The target is a methyltransferase type 12 domain-containing protein from Endopterygota, possibly a single domain of it: MNQPKAYAESNALQYRHVLDLIEEFAEEFNKMKGRIIDIGCGPGNVTKDILLPNVDKNAIIVGADICPAMVEYGEQHHRVKDRLSYLQLDIQAPELPEELVEQFDNAVSFYALNWCKNMKLTMENIYKLLRQGGKAIILMISHHMIFDIYLEQEKDPQFSAYMQAAEQSYYQPTFQSRHDDTK

The starting design is a 67-residue minibinder: MRVVQAKIVGDRASEEAKELVKEFYEVREKYMKNAPDKKKVEFAAEYAKKVLDFGPVEFPLILDKKN

Co-folded model of the target and the binder:
Amino acid sequence: MNQPKAYAESNALQYRHVLDLIEEFAEEFNKMKGRIIDIGCGPGNVTKDILLPNVDKNAIIVGADICPAMVEYGEQHHRVKDRLSYLQLDIQAPELPEELVEQFDNAVSFYALNWCKNMKLTMENIYKLLRQGGKAIILMISHHMIFDIYLEQEKDPQFSAYMQAAEQSYYQPTFQSRHDDTK
Amino acid sequence: MRVVQAKIVGDRASEEAKELVKEFYEVREKYMKNAPDKKKVEFAAEYAKKVLDFGPVEFPLILDKKN
Repeated sequence: MNQPKAYAESNALQYRHVLDLIEEFAEEFNKMKGRIIDIGCGPGNVTKDILLPNVDKNAIIVGADICPAMVEYGEQHHRVKDRLSYLQLDIQAPELPEELVEQFDNAVSFYALNWCKNMKLTMENIYKLLRQGGKAIILMISHHMIFDIYLEQEKDPQFSAYMQAAEQSYYQPTFQSRHDDTK
Repeated sequence: MRVVQAKIVGDRASEEAKELVKEFYEVREKYMKNAPDKKKVEFAAEYAKKVLDFGPVEFPLILDKKN
């Protein structure tokens, strides 16, 4: 419970940078239709507030995260009937659930893959989720950039109290978490 | 599958990060243009791993799966 709430409170950084990405690639996102998976969606606020309004109006989005607590939070707070739901997925799993293979017209991931230990398996699994002709749009950011972004957010009065809480939670440079260890 | 050019963010990018991004782009253009999707996925993964270690780089990546 604490980890999903703390993560939701800290992802204002992602929120702003994902808005910038969507603005830069607006044509790519606006053309996304059919079934879309958001990999590493966390608590689902970016998925609901940013992704959903910027894709095709009939698109169906599935938010996916390895952490069961994040998925539960998204289902409870950010589900949208007939448009947006959440499921648990380990994108680094040796085998994907068969029911997900080649089921998505698009995949997206926003700052979620930076800590993946097996980047080859991660990219292979994303590729396997796509239907033929499908497309994935992935935004990654170097670990050094994450620190610089936090410093810029501290200058914004809307984020000052939020960043104080984030510094207590993310003060260590390793935000890597084994989702399996969270209970 | 294609990789959108990595974005160097701010003046703090190391010269090593800038050179890595340039090298990645050159290798992609020379060797990956007509490669099978499997090789492109492996190349994108290897590049992402290297770039994430080196500096302030934001890295949008687009993967297109062939019909």

The site centres on a target strand running from Gly133 to Ile141, which pairs with the binder's second strand through backbone hydrogen bonds. The binder's second helix covers target Met119, Met123, Tyr127 and Met140, and the loop between this helix and strand meets target Ser142. Every binding outcome here, like every structure, comes from prediction rather than measurement.

Each variant is made from and compared with the incumbent, the best design so far. Residues belong to the binder unless identified as the target's.

## Gly55 and Asn67

Glutamate in place of Gly55, with arginine in place of Asn67, gives a large predicted loss. The original residues hydrogen-bond to target Ser142 and Gly133, respectively, but the variant cannot be placed reliably. The loop may need glycine's conformational freedom, although either substitution could be responsible.

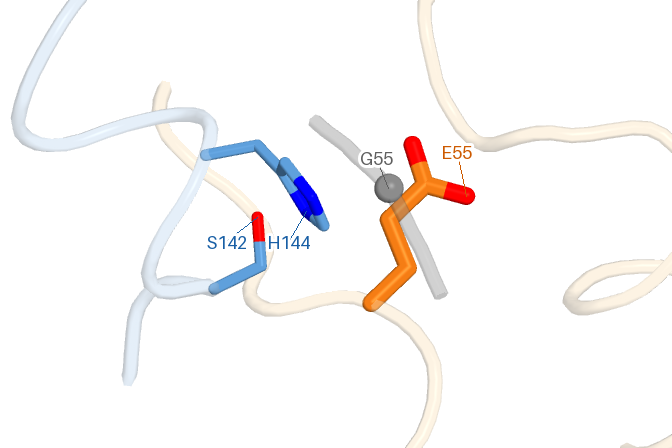
Glutamate (orange) in place of Gly55 (gray), overlaid on the incumbent's pose beside target Ser142 and His144 (blue). Only one of the repeated predictions is pictured each time, with dashes for its possible hydrogen bonds; only those that persist from model to model count as bonds in the text.

## Lys49 and Pro56

Glutamate in place of Lys49 and asparagine in place of Pro56 leave predicted binding essentially unchanged. Glu49 gains contact with target Met119. Position 56 trades packing against target Met145 for a backbone hydrogen bond to target Ser142, while Gly55 loses its own. These exchanges may cancel, and neither substitution is kept.

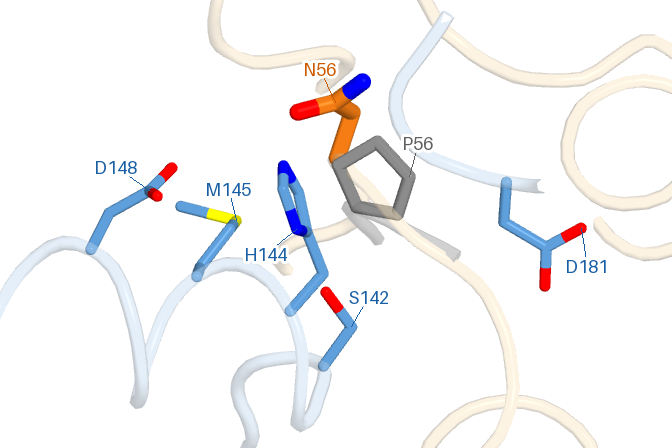
Asparagine in place of Pro56, near target Ser142, His144 and Met145.

## Ala45 and Leu61

A predicted loss follows from aspartate in place of Ala45 and valine in place of Leu61. Both original side chains touch target Met123. The variant's pose is uncertain, but burying a charge or shortening the leucine could disturb this nonpolar patch.

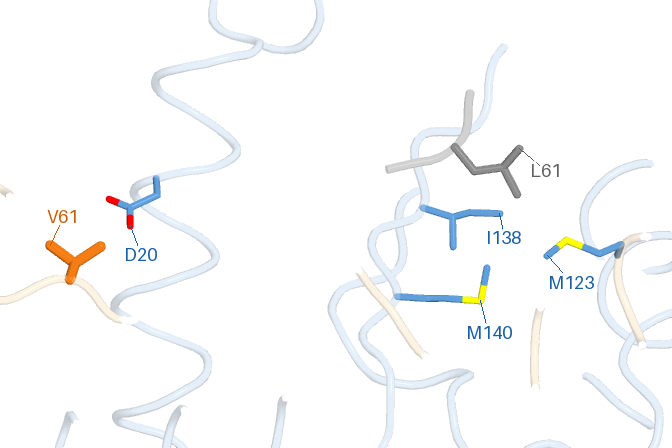
Valine in place of Leu61, overlaid on the incumbent's pose near target Met123, Ile138 and Met140.

## Ala45 and Leu61 revisited

Pairing aspartate in place of Ala45 with tyrosine in place of Leu61 brings a large predicted loss. Again no dependable pose emerges. Only position 61 differs from the preceding variant, suggesting that, alongside Asp45, the space by target Met123 tolerates a bulky ring less well than valine.

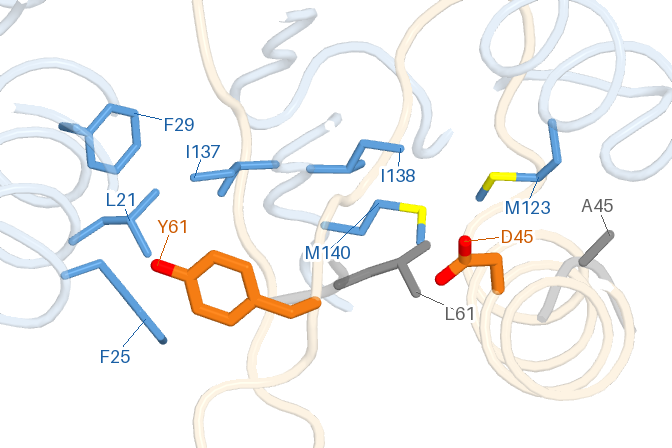
Tyrosine in place of Leu61 and aspartate in place of Ala45, overlaid on the incumbent's pose near target Met123, Ile138 and Met140.

## Leu63 and Lys65

With phenylalanine in place of Leu63 and serine in place of Lys65, the result is a predicted loss. Leu63 pairs with target Ala136, while Lys65 forms a salt bridge to target Glu102 and hydrogen-bonds to the backbone of target Tyr127 and Leu130. The new contacts are unresolved, but serine is probably too short to do lysine's work.

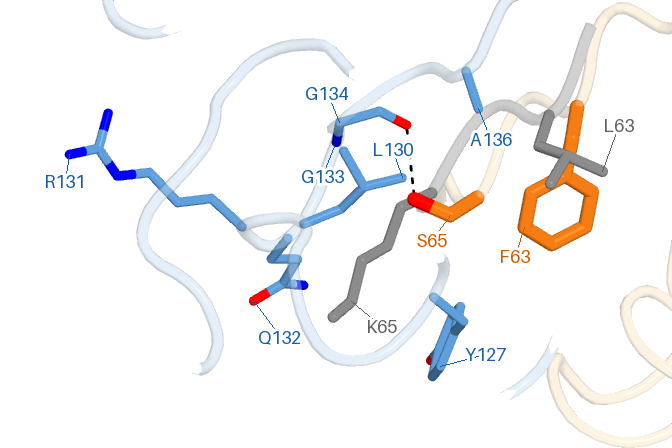
Serine in place of Lys65 and phenylalanine in place of Leu63, near target Tyr127, Leu130 and Ala136.

## Leu63 and Lys66

Glutamate in place of Leu63 and histidine in place of Lys66 produce a large predicted loss. Leu63 lies within the paired strand, whereas Lys66 only grazes target Gln132 and Gly133. Charge at position 63 is therefore the likelier cause, though there is no trustworthy pose to confirm it.

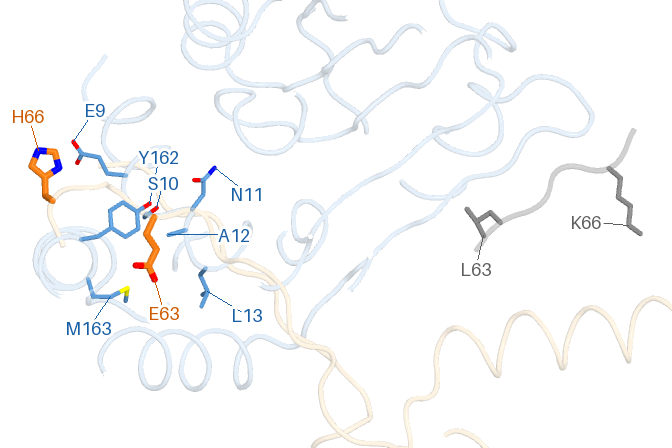
Glutamate in place of Leu63 and histidine in place of Lys66, overlaid on the incumbent's pose, with target Glu9 to Leu13, Tyr162 and Met163.

## Val41 and Asp64

The variant with alanine in place of Val41 and asparagine in place of Asp64 shows a large predicted loss. Val41 rests against target Met123, Glu124 and Tyr127, while Asp64 hardly reaches the target. Alanine may leave that helical surface poorly covered, but the variant's placement is uncertain.

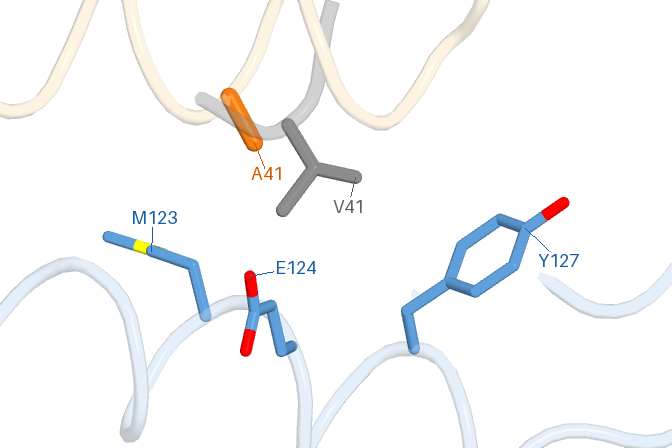
Alanine in place of Val41, overlaid on the incumbent's pose against target Met123, Glu124 and Tyr127.

## Pro56 and Leu61

Isoleucine in place of Pro56, together with tyrosine in place of Leu61, leads to a predicted loss. The original residues contact target Met145 and Met123, respectively; their replacements cannot be located with confidence. Both Tyr61 variants fare poorly, consistent with crowding, although neither tests it alone.

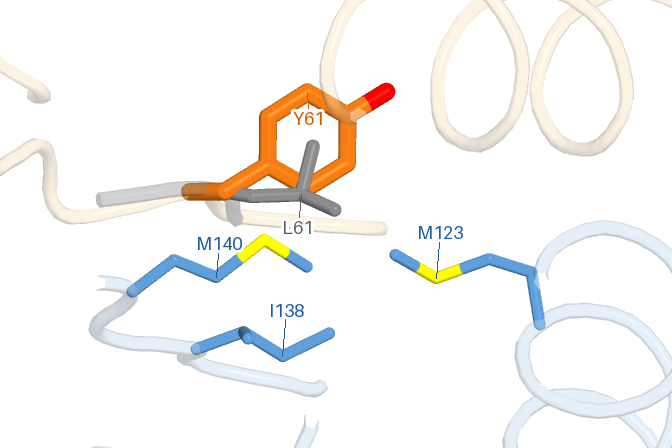
Tyrosine in place of Leu61, beside target Met123, Ile138 and Met140.

## Gly55 and Val57

Aspartate in place of Gly55 and threonine in place of Val57 incur a large predicted loss. Both original residues hydrogen-bond through their backbones to target Ser142, and the variant has no well-defined pose. As with Glu55, an acidic side chain may distort the turn, but Thr57 could also contribute.

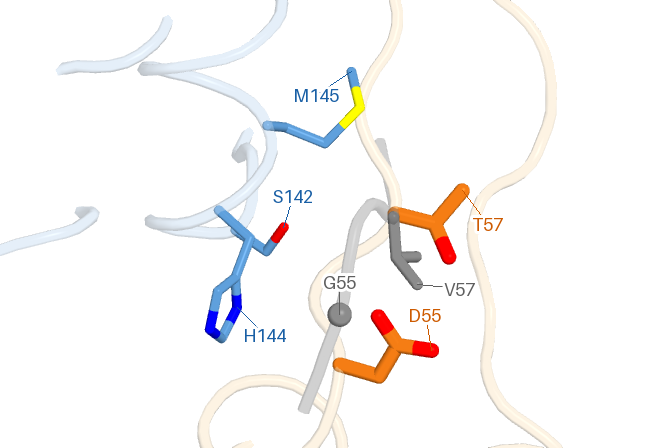
Aspartate in place of Gly55 and threonine in place of Val57, overlaid on the incumbent's pose near target Ser142, His144 and Met145.

## Asp37

On its own, alanine in place of Asp37 causes a predicted loss. Aspartate lies against target Tyr127 and hydrogen-bonds to it. The new arrangement is uncertain, but a methyl group cannot accept a hydrogen bond, which suggests that this polar contact helps anchor the helix.

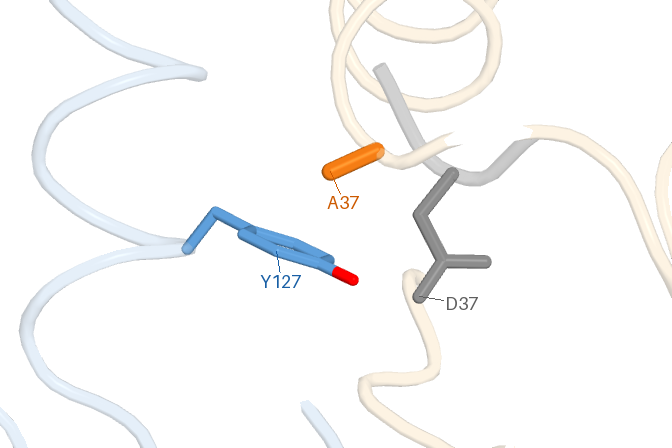
Alanine in place of Asp37, next to target Tyr127.

## Ala48 and Leu52

Methionine in place of Ala48 and phenylalanine in place of Leu52 register a predicted loss. Ala48 sits against target Met119 and Met140, and Leu52 against target Asn114 and Met140. Enlarging both may overfill the space, though no reliable model shows this.

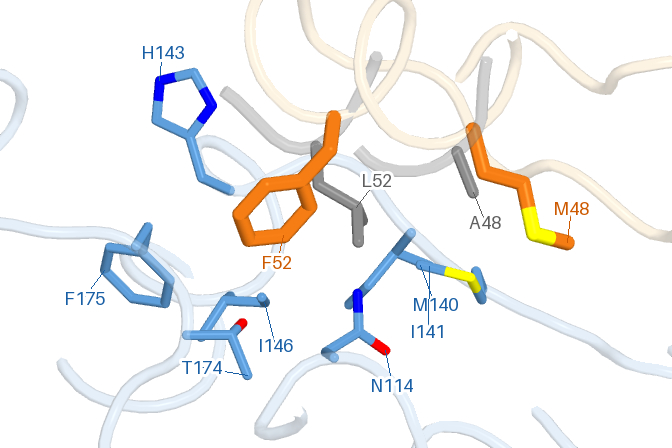
Phenylalanine in place of Leu52 and methionine in place of Ala48, near target Asn114, Met140 and Ile141.

## Phe54

Serine in place of Phe54 yields a large predicted gain. Phenylalanine only brushes target His144 and serine makes no persistent contact, so local contacts do not explain the result. Elsewhere, Leu52 reaches target Ser142, and Asp64 and Lys66 gain backbone hydrogen bonds to target Tyr127 and Gly133. Arg2 and Lys7 lose their salt bridges, and Arg2 also leaves the like charge of target Lys135. The binder may have settled differently. This variant replaces the starting design as the incumbent.

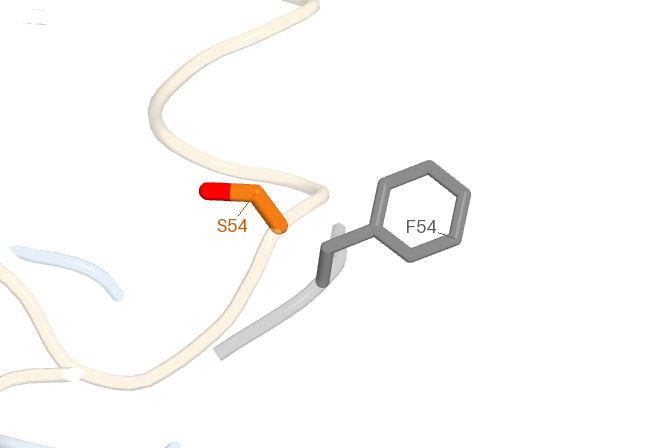
Serine in place of Phe54, with no target residue near enough to draw.

## Gln5 and Val57

Threonine in place of Gln5 and glycine in place of Val57 result in a large predicted loss. Gln5 has no stable partner on the target, whereas Val57 pairs with the backbone of target Ser142. The variant's pose is unresolved, but glycine may make this anchor too flexible.

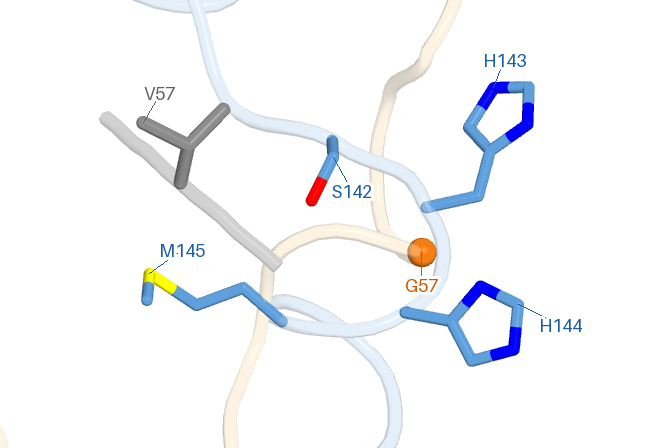
Glycine in place of Val57, overlaid on the incumbent's pose beside target Ser142 to Met145.

## Val41 and Pro60

With isoleucine in place of Val41 and alanine in place of Pro60, the design makes a predicted gain. Ile41 retains target Met123, Glu124 and Tyr127 as partners and may cover them more fully, which fits the loss in the Ala41 variant. Ala60 keeps target Phe25 but gives up target Leu21 and Leu139; it may nevertheless suit a strand better than proline. Val9 also shifts from target Met145 to target Phe25. The credit cannot be divided, and both substitutions are carried forward.

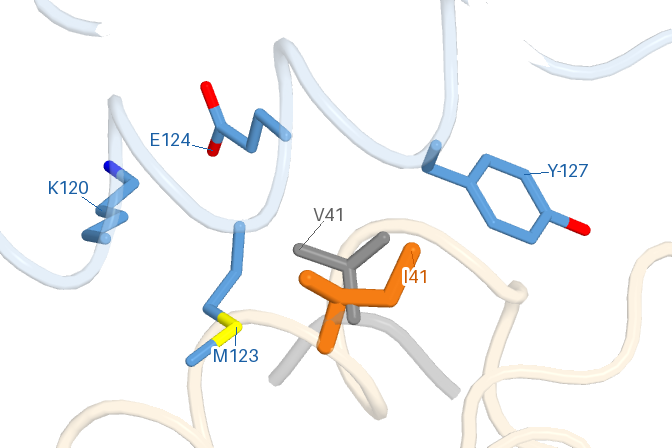
Isoleucine in place of Val41, near target Lys120, Met123, Glu124 and Tyr127.

## Arg2 and Leu52

Leucine in place of Arg2 and threonine in place of Leu52 bring a predicted gain. Arg2 has no lasting contact in the incumbent, whereas Leu2 offers a nonpolar surface to target Tyr127. The smaller, more polar Thr52 keeps target Asn114 and exchanges target Met140, Ile141 and Ser142 for target Trp115. Either change could account for the gain, and both enter the incumbent.

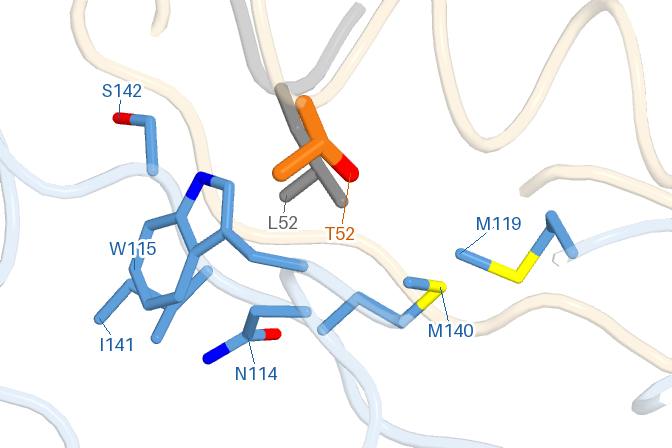
Threonine in place of Leu52, near target Asn114, Trp115 and Met140.

## Ala48

Tyrosine in place of Ala48 makes no appreciable difference to predicted binding. Alanine now scarcely reaches target Met119 and Met140, while tyrosine lies against both and against target Met123. A ring apparently fits among these flexible methionines without adding benefit, so Ala48 stays.

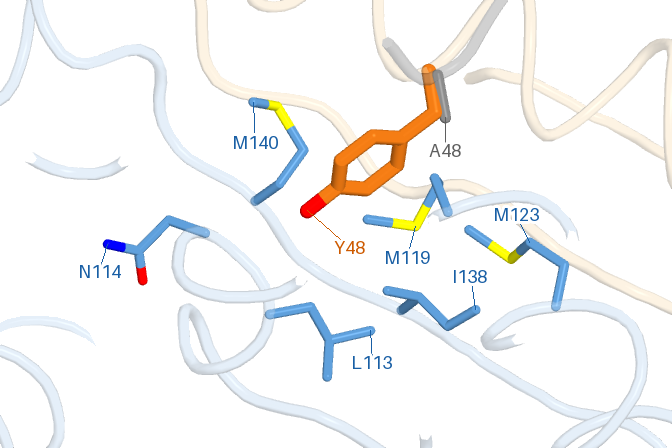
Tyrosine in place of Ala48, among target Met119, Met123 and Met140.

## Thr52 and Glu58

Leucine in place of Thr52, combined with threonine in place of Glu58, is predicted to be neutral. Leucine recovers its former contacts, while Thr58 still touches target Tyr111 but loses glutamate's hydrogen bonds to it and to target His17. The effects may offset each other, or both may be small. The incumbent stands.

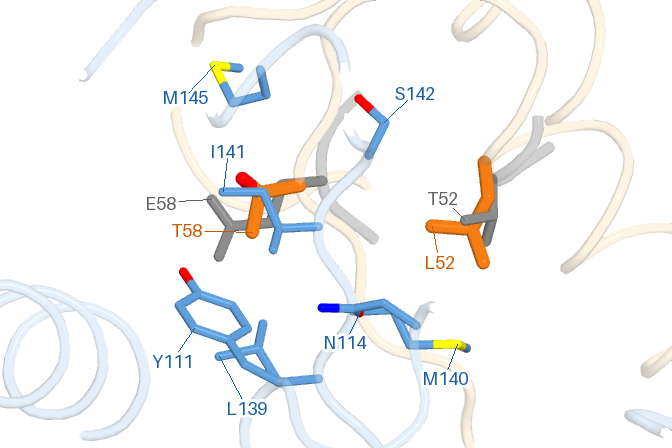
Threonine in place of Glu58 and leucine in place of Thr52, near target Tyr111, Asn114 and Met140.

## Val9 and Asp64

Threonine in place of Val9 and glutamate in place of Asp64 leave the prediction about level. Thr9 keeps target Phe25 and adds target Leu21, and Glu64 touches target Lys135 as aspartate does. Backbone hydrogen bonds form to target His143 and His144, but Glu58 loses target Tyr111. Preserving shape at position 9 and charge at 64 may explain the tolerance. Neither substitution is retained.

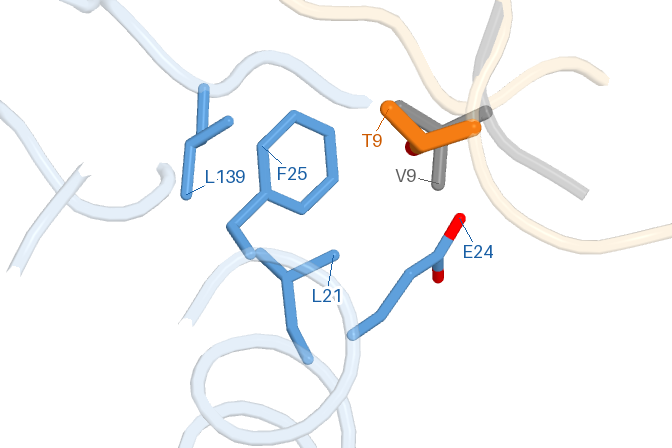
Threonine in place of Val9, near target Leu21, Glu24 and Phe25.

## The resulting design

The best design carries Leu2, Ile41, Thr52, Ser54 and Ala60, and shows a large predicted gain over the start, with a confidently modelled interface: MLVVQAKIVGDRASEEAKELVKEFYEVREKYMKNAPDKKKIEFAAEYAKKVTDSGPVEFALILDKKN

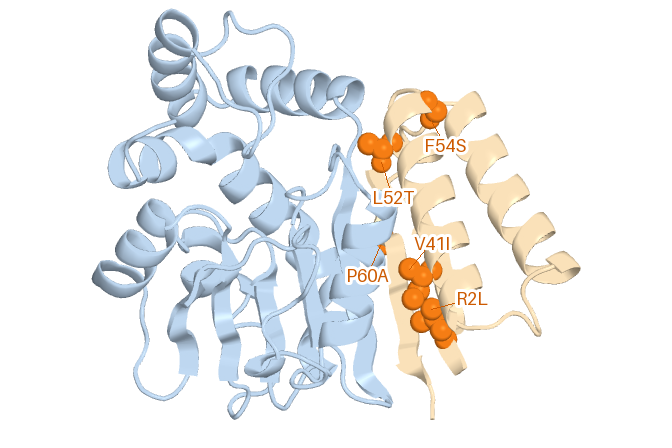
The final complex, with the target pale blue, the binder pale orange and side chains that differ from the start as orange spheres.

The predictions favor a binder that extends the target's sheet, with the backbones of Val57, Phe59, Leu61, Leu63 and Lys65 pairing along the target from Ser142 to Gly133. They favor keeping glycine at 55, valine at 57, leucine at 61 and 63, and a long hydrogen-bond donor at 65. Facing the target helix that bears Met123 and Tyr127, the preferred set is a hydrogen-bond acceptor at 37, branched nonpolar side chains at 2 and 41, and alanine at 45. Serine is strongly preferred to phenylalanine at 54, although it makes no steady contact, and extra bulk at 48 adds no predicted benefit.

The predictions argue against acidic residues at 45, 55 and 63, aromatic rings at 61 and 63, shortened side chains at 37, 41, 57 and 65, and enlarging 48 and 52 together. Only positions 37, 48 and 54 are varied alone against an incumbent, so the other preferences are inferences from paired substitutions.